# Reading a Helical Interface on a Thioredoxin Family Protein

A tyrosine on a helix gives this binding site its character: a flat aromatic ring with a polar hydroxyl at its tip, so a partner can press against it, hydrogen bond to it, or both. It belongs to a thioredoxin family protein from *Streptomyces*, and the chain shown here may be one domain of a larger protein. Greasy side chains lie close by, and acidic ones sit around them.

The binder is a small helical protein of 68 residues. We follow it through a series of steps, each trying one or more substitutions on the current lead, the best design so far. Structures and outcomes alike are computed: each verdict is a prediction model's opinion of the interface, and nothing here was measured in a lab.

Target sequence: MGTTDHRHVESLNSPGMIDLTELDTFYAVTQLERLSIWFFDADWCGPCRLVHVRYRNLAEHYGDQVLFYRVAVDDVPEICEALHVQQIPSTFAYRMGEALDWPWPGFSAATTQEDYQGWIDKHL

Starting binder sequence: SRIEELKREKKARGREGFDLFIRVLDIKRAGNPSEADEEEIRRNRARRAELAVQIAELDAALAEAKAQ

This is the structural model for those sequences.
């Protein structure tokens, strides 16, 4: 029960995935020392729903150690065009203004929670 | 107003930072960066570091203006 204080996080900004709404936020967050994971999806994307669940579970696990953002491609097209996002789901990872090599950019049925956490733990 | 002008200046620096960040990502995405590309990346990072300082100064000025 050493982390039970996180169970009362109704006032925190990042208890789960954060919807990106502004380009300035994307720039500001990607420059942080804190790792950020950026999930590009759309409501019409079936496989995206499974990846979304996985990232929501990761966001709950890591709390405020890692920021998880959702970018709805229909809502923020300028960022999608700039990053050359041509397929969804797509995932990008950034830290201190550098792109990190997130190993699972799209959907993979075989990828486990342990796989995701293994990579993230090495980059905390 | 002064607050509105400071916000506009901050947004302009944020936009410049975004464009510079995207440029570096594009260079790396293309692969096999040349020596000239590596030099551009270094200059790019230096400019983004300057922007980070300017944005921090603008945030401080905004906080001061909003407190008055």
């Amino acid at each position: 029960m050493g982390t039970t204080d996180h169970r009362h996080v109704e006032s925190l900004n990042s208890p789960g995935m954060i919807d990106l709404t502004e380009l300035d936020t994307f720039y500001a967050v990607t420059q942080l020392e804190r790792l950020s994971i950026w999930f590009f999806d759309a409501d019409w994307c079936g496989p995206c729903r499974l990846v979304h669940v996985r990232y929501r579970n990761l966001a709950e696990h890591y709390g405020d150690q890692v920021l998880f953002y959702r970018v709805a491609v229909d809502d923020v097209p300028e960022i999608c065009e700039a990053l050359h996002v041509q397929q969804i789901p797509s995932t990008f990872a950034y830290r201190m203004g550098e792109a990190l090599d997130w190993p699972w950019p799209g959907f993979s049925a075989a990828t486990t929670q342990e796989d995701y956490q293994g990579w993230i733990d090495k980059h905390l | 107003s002064r607050i509105e002008e400071l916000k506009r200046e901050k947004k302009a620096r944020g936009r410049e930072g975004f464009d510079l960040f995207i440029r570096v990502l594009d260079i790396k995405r293309a692969g096999n960066p040349s020596e000239a590309d590596e030099e551009e990346i270094r200059r790019n990072r230096a400019r983004r570091a300057e922007l980070a300082v300017q944005i921090a100064e603008l945030d401080a000025a905004l906080a001061e203006a909003k407190a008055q």

The tyrosine is the target's Tyr27. In the starting model, the binder's Phe21 and Arg48 lie against it. Binder Phe18 and Ile22 cover the greasy surface made by target Leu23, Phe26, Ile79, Ala82 and Leu83. Around that core, binder Arg15 pairs with target Glu78, binder Lys28 and Arg45 pair with target Glu98, and binder Asp26 hydrogen bonds to target His84.

## The greasy core and its charged rim

The first step combines G14V+I22F+R45N. Binder Gly14, on helix 1, only grazes target Asp24 and Tyr27. Ile22, further along that helix, rests on target Ala82 and Leu83, while Arg45 on helix 2 forms a salt bridge with target Glu98. The combination is predicted to be strongly deleterious, and the current lead stays as it was. The model no longer places the binder with confidence, so there are no new contacts to compare. One likely contributor is R45N, since asparagine has no charge to offer Glu98, but the three changes cannot be separated.

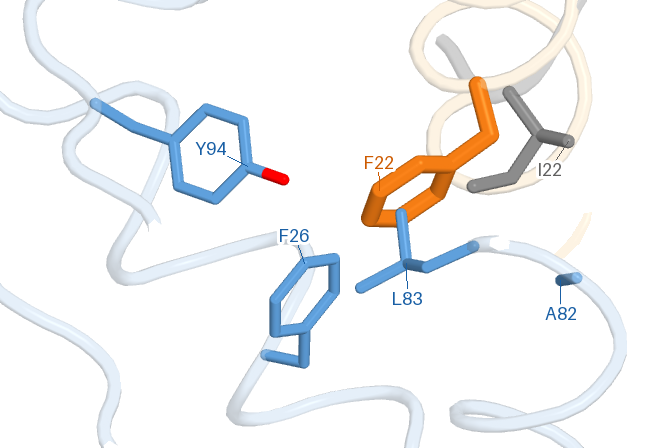
I22F in the binder, with the old side chain in gray, the new one in orange, and target residues Phe26, Ala82, Leu83 and Tyr94 in blue. These views use one predicted model apiece and draw its polar contacts as dashes; some don't hold up in repeat predictions, and the text doesn't count them.

The next step tries I22E+L25M+D26E. Ile22 has the greasy contacts just described, Leu25 skims target Leu83, Tyr94 and Ala99, and Asp26 hydrogen bonds to target His84. This set is also predicted to weaken binding by a large margin, and it is dropped. Again the model gives no dependable placement. I22E is a plausible culprit, because it puts a negative charge where a greasy side chain met Ala82 and Leu83.

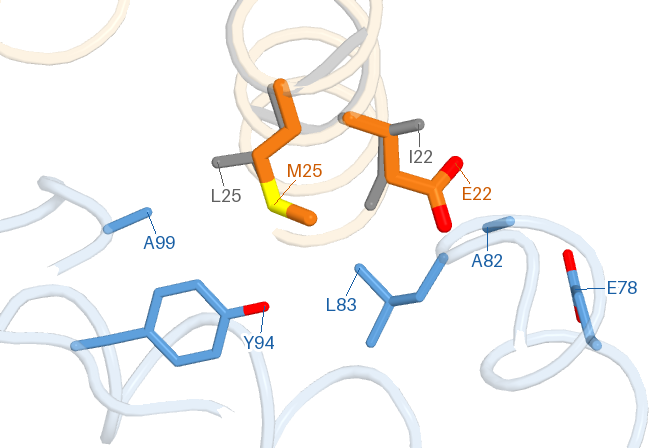
I22E and L25M in the binder, near target residues Glu78, Ala82, Leu83, Tyr94 and Ala99.

Now F21Q+D26H+R45K. Phe21 is the binder's broadest aromatic contact, reaching target Phe26, Tyr27, Thr30, Tyr94 and Gly97. Asp26 and Arg45 have the polar partners already named. The prediction is deleterious, though less severely so than in the steps before, and the lead is unchanged. Here the pose can be read. Gln21 keeps Tyr27 and gains a hydrogen bond to Thr30, but loses Phe26, Tyr94 and Gly97. His26 rests on His84 and hydrogen bonds to the backbone of Ala82, and Lys45 only brushes Glu98. Elsewhere, Arg29 gains a hydrogen bond to the backbone of Leu83 and Arg48 loses its bond to Gln31. The new polar contacts probably do not repay the lost aromatic surface.

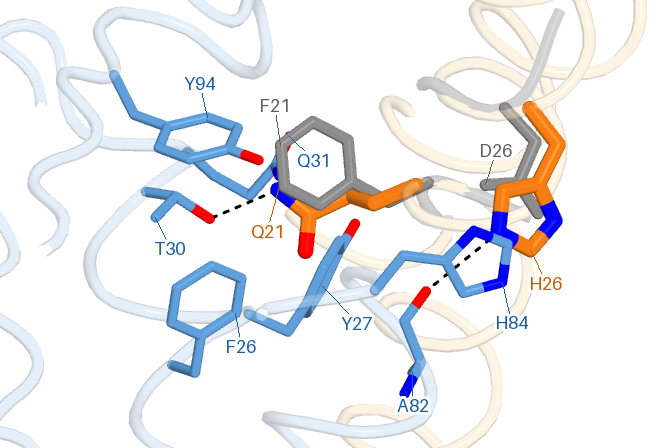
F21Q and D26H in the binder, with target residues Phe26, Tyr27, Thr30, Gln31, Ala82, His84 and Tyr94.

## The small residues facing Tyr27

G17A+N44A makes two small changes. Binder Gly17 sits on helix 1 and just grazes target Tyr27; Asn44, on helix 2, has no lasting contact with the target. Even so, the pair is predicted to be strongly deleterious, and neither change is kept. The model loses confidence in the pose, and the earlier contacts do not explain why.

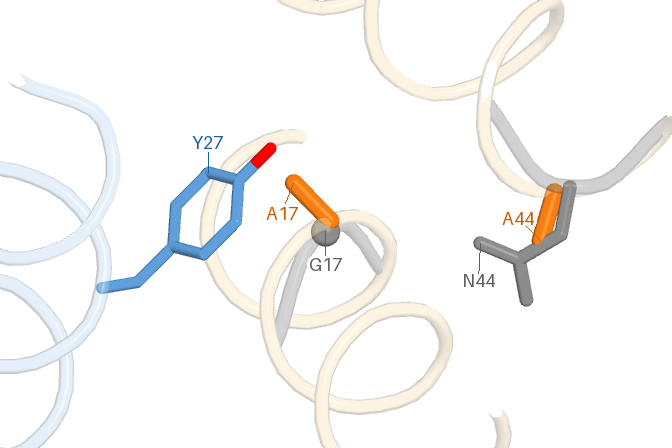
G17A and N44A in the binder, with target residue Tyr27.

R15E+F18M+R48Y changes three contact residues. Arg15 rests on target Leu23 and pairs with Glu78. Phe18 covers target Leu23, Phe26, Ile79 and Ala82. Arg48 lies on Tyr27 and hydrogen bonds to Gln31. Together the substitutions are predicted to weaken binding greatly, so the lead stands. No trustworthy pose emerges. R15E likely hurts, since it sets one negative charge facing another at Glu78, but F18M and R48Y may share the blame.

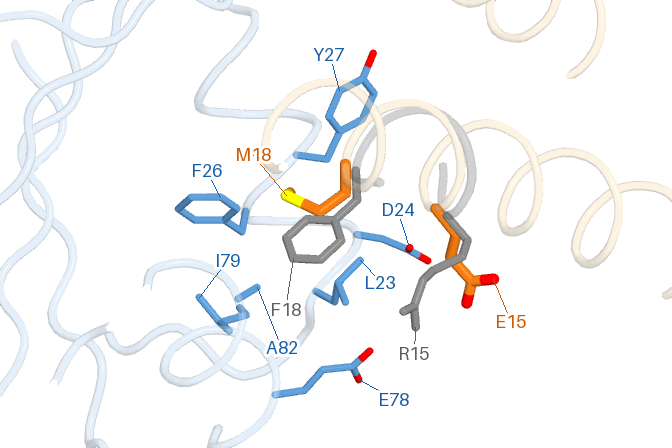
R15E and F18M in the binder, near target residues Leu23, Asp24, Phe26, Tyr27, Glu78, Ile79 and Ala82.

L25V+D26Q+R48L comes next. Leu25 makes its light contacts with Leu83, Tyr94 and Ala99, Asp26 bonds to His84, and Arg48 serves both Tyr27 and Gln31. The outcome is again predicted to be strongly deleterious, and the set is discarded without a confident pose. R48L may contribute, because leucine cannot hydrogen bond to Gln31 through its side chain.

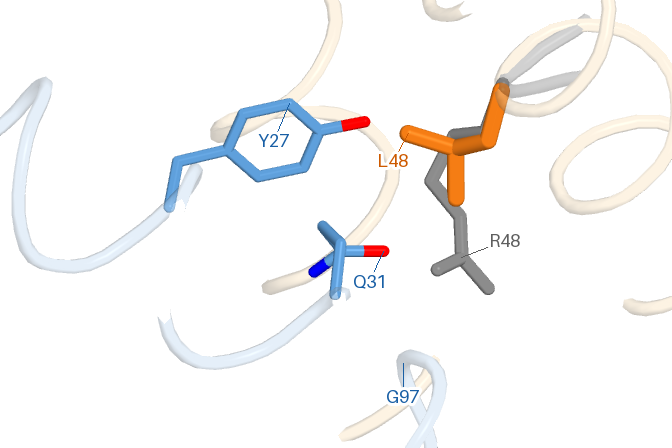
R48L in the binder, with target residues Tyr27, Gln31 and Gly97.

With R15K+G17I+F18M, position 15 keeps its positive charge, position 17 gains a bulky greasy side chain, and Phe18 gives up its ring. The old residues met Leu23 and Glu78, Tyr27, and the greasy core, respectively. The model expects a large loss of binding, and the lead is unchanged. Without a reliable pose, the cause stays open. As lysine could still pair with Glu78, charge at position 15 is not an obvious explanation; the lost aromatic ring at position 18 is one candidate.

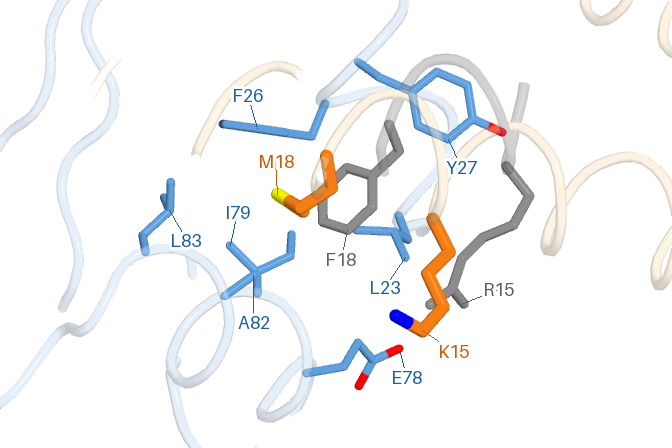
R15K and F18M in the binder, with target residues Leu23, Phe26, Tyr27, Glu78, Ile79, Ala82 and Leu83.

## Around Tyr94, His84 and Glu98

F21V+L25Y+D26Y replaces three neighbors on helix 1: the broad aromatic contact at 21, the light greasy one at 25, and the acid bonded to target His84. Binding is predicted to weaken severely, and the substitutions are not carried forward. The model offers no settled arrangement. Valine is much smaller than phenylalanine, so lost surface at position 21 is a reasonable suspicion, though the two new tyrosines may matter as much.

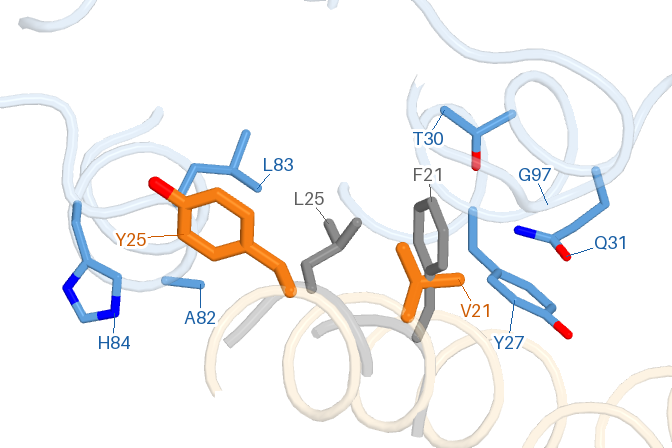
F21V and L25Y in the binder, near target residues Tyr27, Thr30, Gln31, Ala82, Leu83, His84 and Gly97.

L25E+D26E leaves Phe21 alone. Leu25 skims Leu83, Tyr94 and Ala99, and Asp26 hydrogen bonds to His84. The pair is predicted to be deleterious, plainly but not drastically, and the lead remains. Glu25 still grazes Tyr94 and Ala99, but Glu26 merely touches His84 and the hydrogen bond is gone. Arg48 also loses its bond to Gln31. Aspartate and glutamate carry the same charge, so the longer side chain at 26 probably fits His84 less well here.

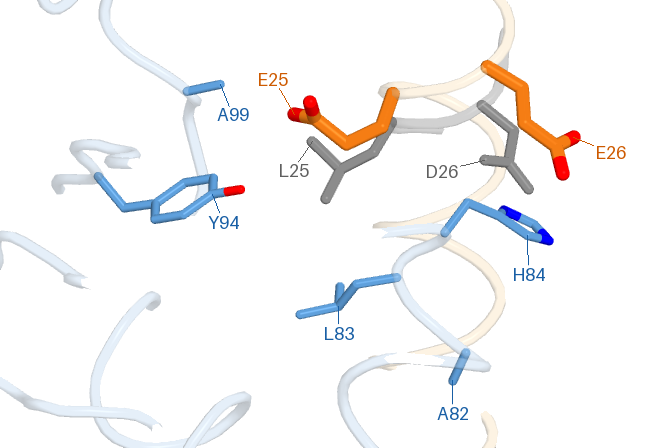
L25E and D26E in the binder, with target residues Ala82, Leu83, His84, Tyr94 and Ala99.

F21H+R29Y+R45K returns to position 21 with a smaller, more polar ring. It also replaces Arg29, which rests on target His84, and swaps one positive residue for another opposite Glu98. The model predicts a strongly deleterious effect, and the lead is kept. There is no confident pose to inspect. Histidine is less greasy than phenylalanine, which may suit the Phe26 and Tyr94 surroundings poorly, but R29Y cannot be excluded.

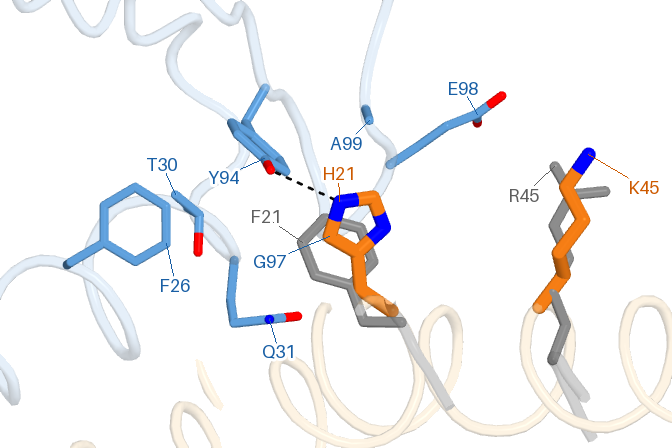
F21H and R45K in the binder, with target residues Phe26, Thr30, Gln31, Tyr94, Gly97, Glu98 and Ala99.

## The first helix turn by turn against Asp24 and Tyr27

G14T+G17A gives side chains to two glycines that only graze the target, Gly14 near Asp24 and Tyr27 and Gly17 near Tyr27. It is predicted to be beneficial, and both substitutions join the current lead. Thr14 now rests on Asp24 and Tyr27, Ala17 on Tyr27, and Phe18 reaches Tyr27 too. There are losses: Phe18 leaves Ile79, Phe21 leaves Phe26 and Ile22 leaves Leu83. The added contact with Tyr27 likely outweighs them. G17A fared badly beside N44A, so alanine alone cannot be given the credit.

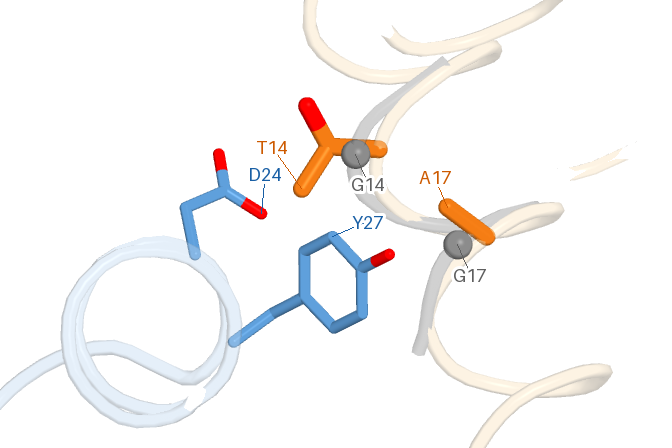
G14T and G17A in the binder, with target residues Asp24 and Tyr27.

R48K+D59N+K66E changes three positions on helix 2. In the new lead, Arg48 hydrogen bonds to target Gln31; Asp59 and Lys66 have no lasting contact with the target. This step is predicted to strengthen binding, and all three substitutions are carried forward. Lys48 keeps the Gln31 bond and also lies against Tyr27, while positions 59 and 66 remain out of contact. The fuller contact at 48 may help, but the other two changes could act in ways the contacts do not show.

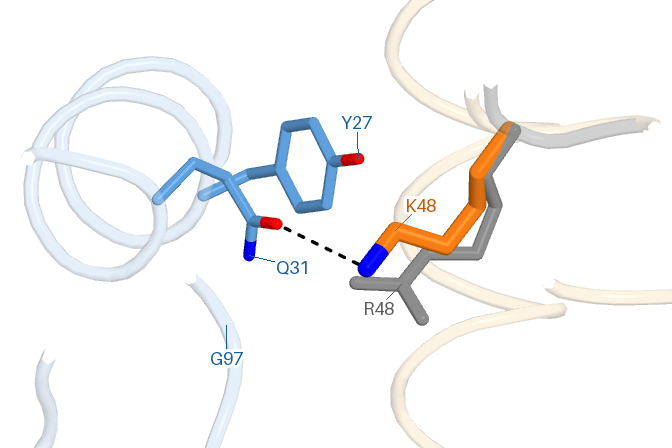
R48K in the binder, with target residues Tyr27, Gln31 and Gly97.

F18I+K48H tests the core and position 48 together. Phe18 now covers Leu23, Phe26, Tyr27 and Ala82, and Lys48 has the contacts just described. The result is predicted to be strongly deleterious, and the lead does not change. Ile18 holds only Leu23 and Tyr27. His48 stays on Tyr27 and hydrogen bonds to it, but loses Gln31. The Lys11 salt bridge with target Asp24 and Ile22's contact with Ala82 also vanish. Isoleucine's smaller, nonaromatic side chain probably leaves the greasy core less well covered.

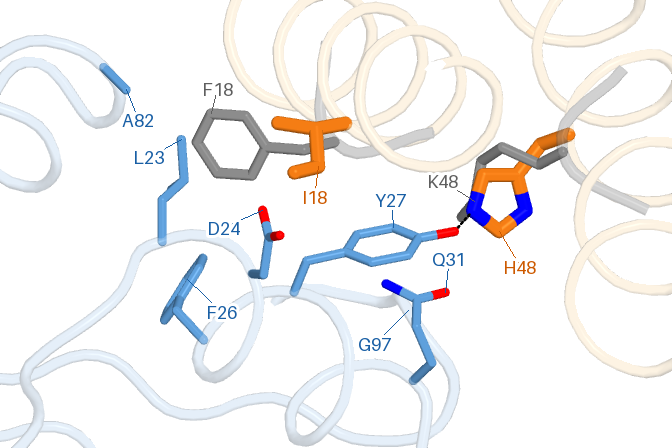
F18I and K48H in the binder, with target residues Leu23, Asp24, Phe26, Tyr27, Gln31, Ala82 and Gly97.

A17G+K28R takes alanine back to glycine, where it rests on Tyr27, and replaces Lys28, which pairs with target Glu98. The prediction is neutral, so the lead keeps Ala17 and Lys28. Gly17 only skims Tyr27 and Arg28 has no lasting partner, while Phe21 regains Phe26. That regained contact may offset the losses.

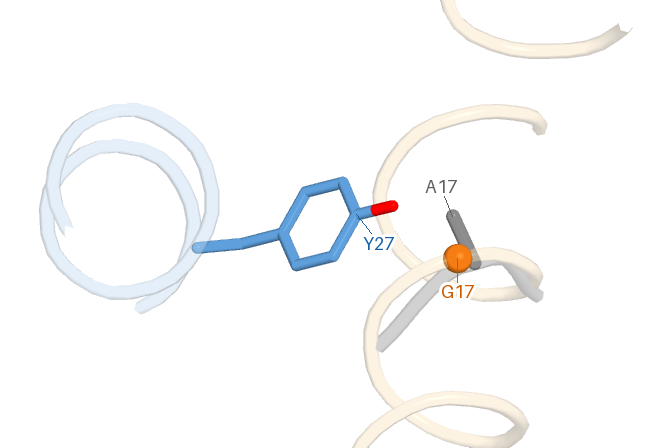
A17G in the binder, with target residue Tyr27.

T14H+R29T replaces Thr14, which lies on Asp24 and Tyr27, and Arg29, which rests on His84. Binding is predicted to weaken sharply, and both originals stay. With no confident pose, the contacts cannot say which change matters more. Threonine is much shorter than arginine, so lost reach to His84 is one possibility.

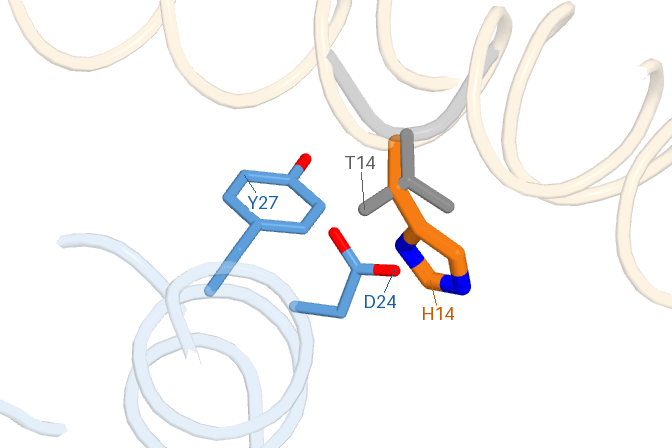
T14H in the binder, with target residues Asp24 and Tyr27.

## Both helices on the tyrosine

A17M+K48L puts larger or greasier side chains on either helix. Ala17 lies on Tyr27, and Lys48 touches Tyr27 while bonding to Gln31. The model judges the pair strongly deleterious, and the lead is unchanged. Met17 does reach Asp24 and Tyr27, and Leu48 keeps Tyr27 but not the Gln31 bond. Thr14 shifts from Tyr27 to Leu23, Phe18 trades Tyr27 for Ile79, Phe21 regains Phe26, and Lys11 loses its salt bridge with Asp24. The bulk of methionine may be what displaces its neighbors from Tyr27.

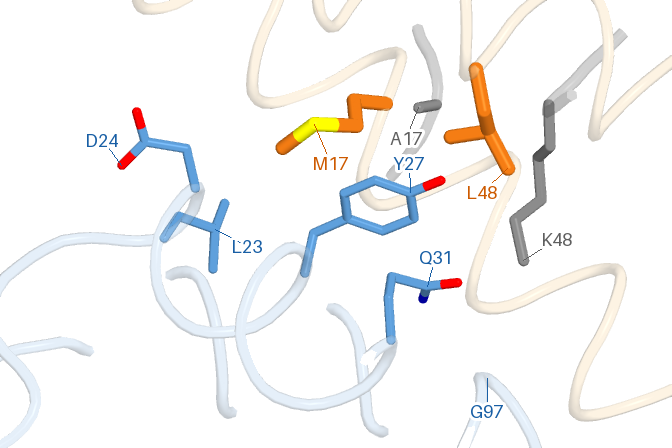
A17M and K48L in the binder, with target residues Leu23, Asp24, Tyr27, Gln31 and Gly97.

T14F+K48E places a large aromatic ring at 14 and reverses the charge at 48. Thr14 rests on Asp24 and Tyr27; Lys48 meets Tyr27 and Gln31. This pair is predicted to be beneficial, and it enters the current lead. Phe14 holds the same two target residues, and Glu48 both lies on Tyr27 and hydrogen bonds to it, giving up Gln31. Lys11 now also rests on Asp24, Phe18 exchanges Tyr27 for Ile79, and Arg45 gains a hydrogen bond to the backbone of Gly97. A ring at 14 probably offers Tyr27 more surface than threonine did, though the share due to K48E is unknown.

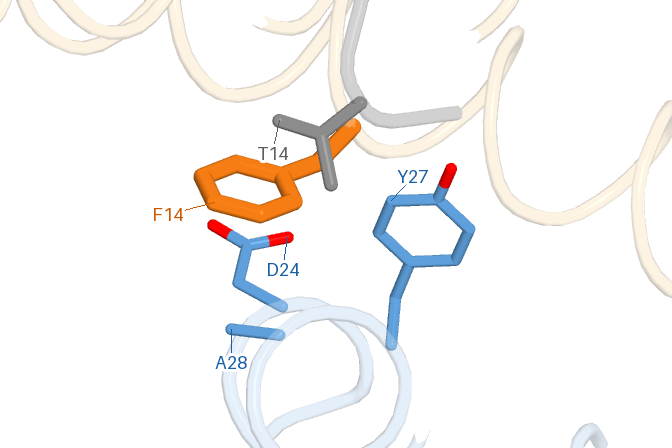
T14F in the binder, with target residues Asp24, Tyr27 and Ala28.

F14G+A17G+E48Q strips the side chains from 14 and 17 and removes the charge at 48. All three residues rest on Tyr27, with Phe14 also on Asp24 and Glu48 hydrogen bonded to the tyrosine. The combination is predicted to be deleterious, and the lead stands. Gly14 and Gly17 make only passing contact. Gln48 hydrogen bonds to both Tyr27 and Gln31, and Arg15 gains Leu23, but Lys11 loses its salt bridge with Asp24. The lost side-chain surface on Tyr27 likely outweighs the extra hydrogen bond.

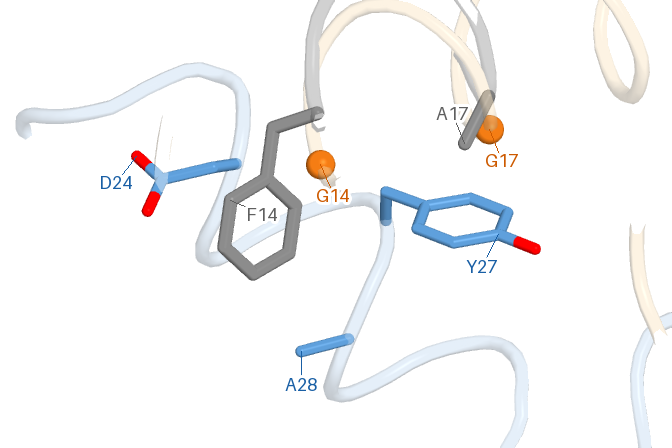
F14G and A17G in the binder, with target residues Asp24, Tyr27 and Ala28.

## The best design

The best design is therefore the lead set by T14F+K48E. Relative to the start it carries G14F+G17A+R48E+D59N+K66E, and it is predicted to bind far better, with a confidently modelled interface.

Best binder sequence: SRIEELKREKKARFREAFDLFIRVLDIKRAGNPSEADEEEIRRNRAREAELAVQIAELNAALAEAEAQ

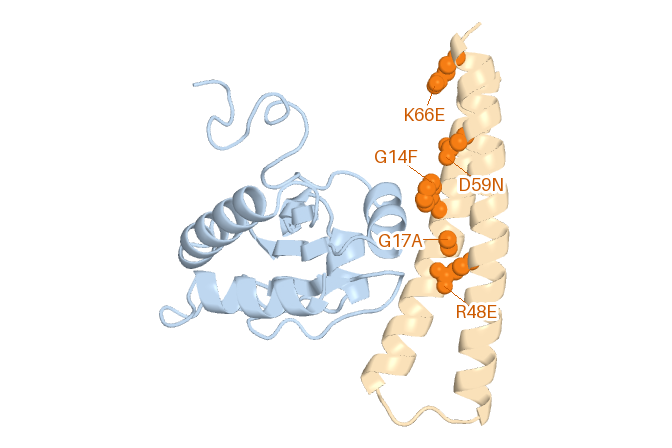
The whole final complex, with the target in pale blue, the binder in pale orange, and the side chains that differ from the start as orange spheres.

## What this target wants from a binder

The predictions favor a greasy, aromatic center. Binder positions 18 and 21 do best as phenylalanine: methionine and isoleucine at 18, and glutamine, valine and histidine at 21, all appear in steps that lose. Isoleucine at 22 rests on Ala82, and neither phenylalanine nor glutamate there came out ahead. Every one of these replacements arrived with others, so the pattern is suggestive rather than proven.

Target Tyr27 appears to want contact from both helices. At position 14, threonine and then phenylalanine belong to winning sets, while valine, histidine and a return to glycine do not. Size alone does not explain that list. Position 17 favors something small: alanine is in the best design, glycine was once neutral, and isoleucine and methionine sit in strongly losing sets. At 48, lysine and glutamate both appear in gains, so the sign of the charge is not decisive. Leucine, tyrosine and histidine appear only in losses, and glutamine fell short alongside two glycines.

Around the rim, the aim is to match charges. A positive residue at 11 suits Asp24, and arginine at 15 suits Glu78. Lysine at 28 and arginine at 45 suit Glu98, though K28R came in a neutral pair. Aspartate at 26 and arginine at 29 serve His84, and no tested replacement of either improved the prediction. Leucine at 25 is best left alone on present evidence.

What to avoid, then, is charge in the greasy core, bulk at 17, and trading the central phenylalanines for smaller or more polar side chains. Confidence is lowest where substitutions were only tried together; testing them singly would show which ones matter.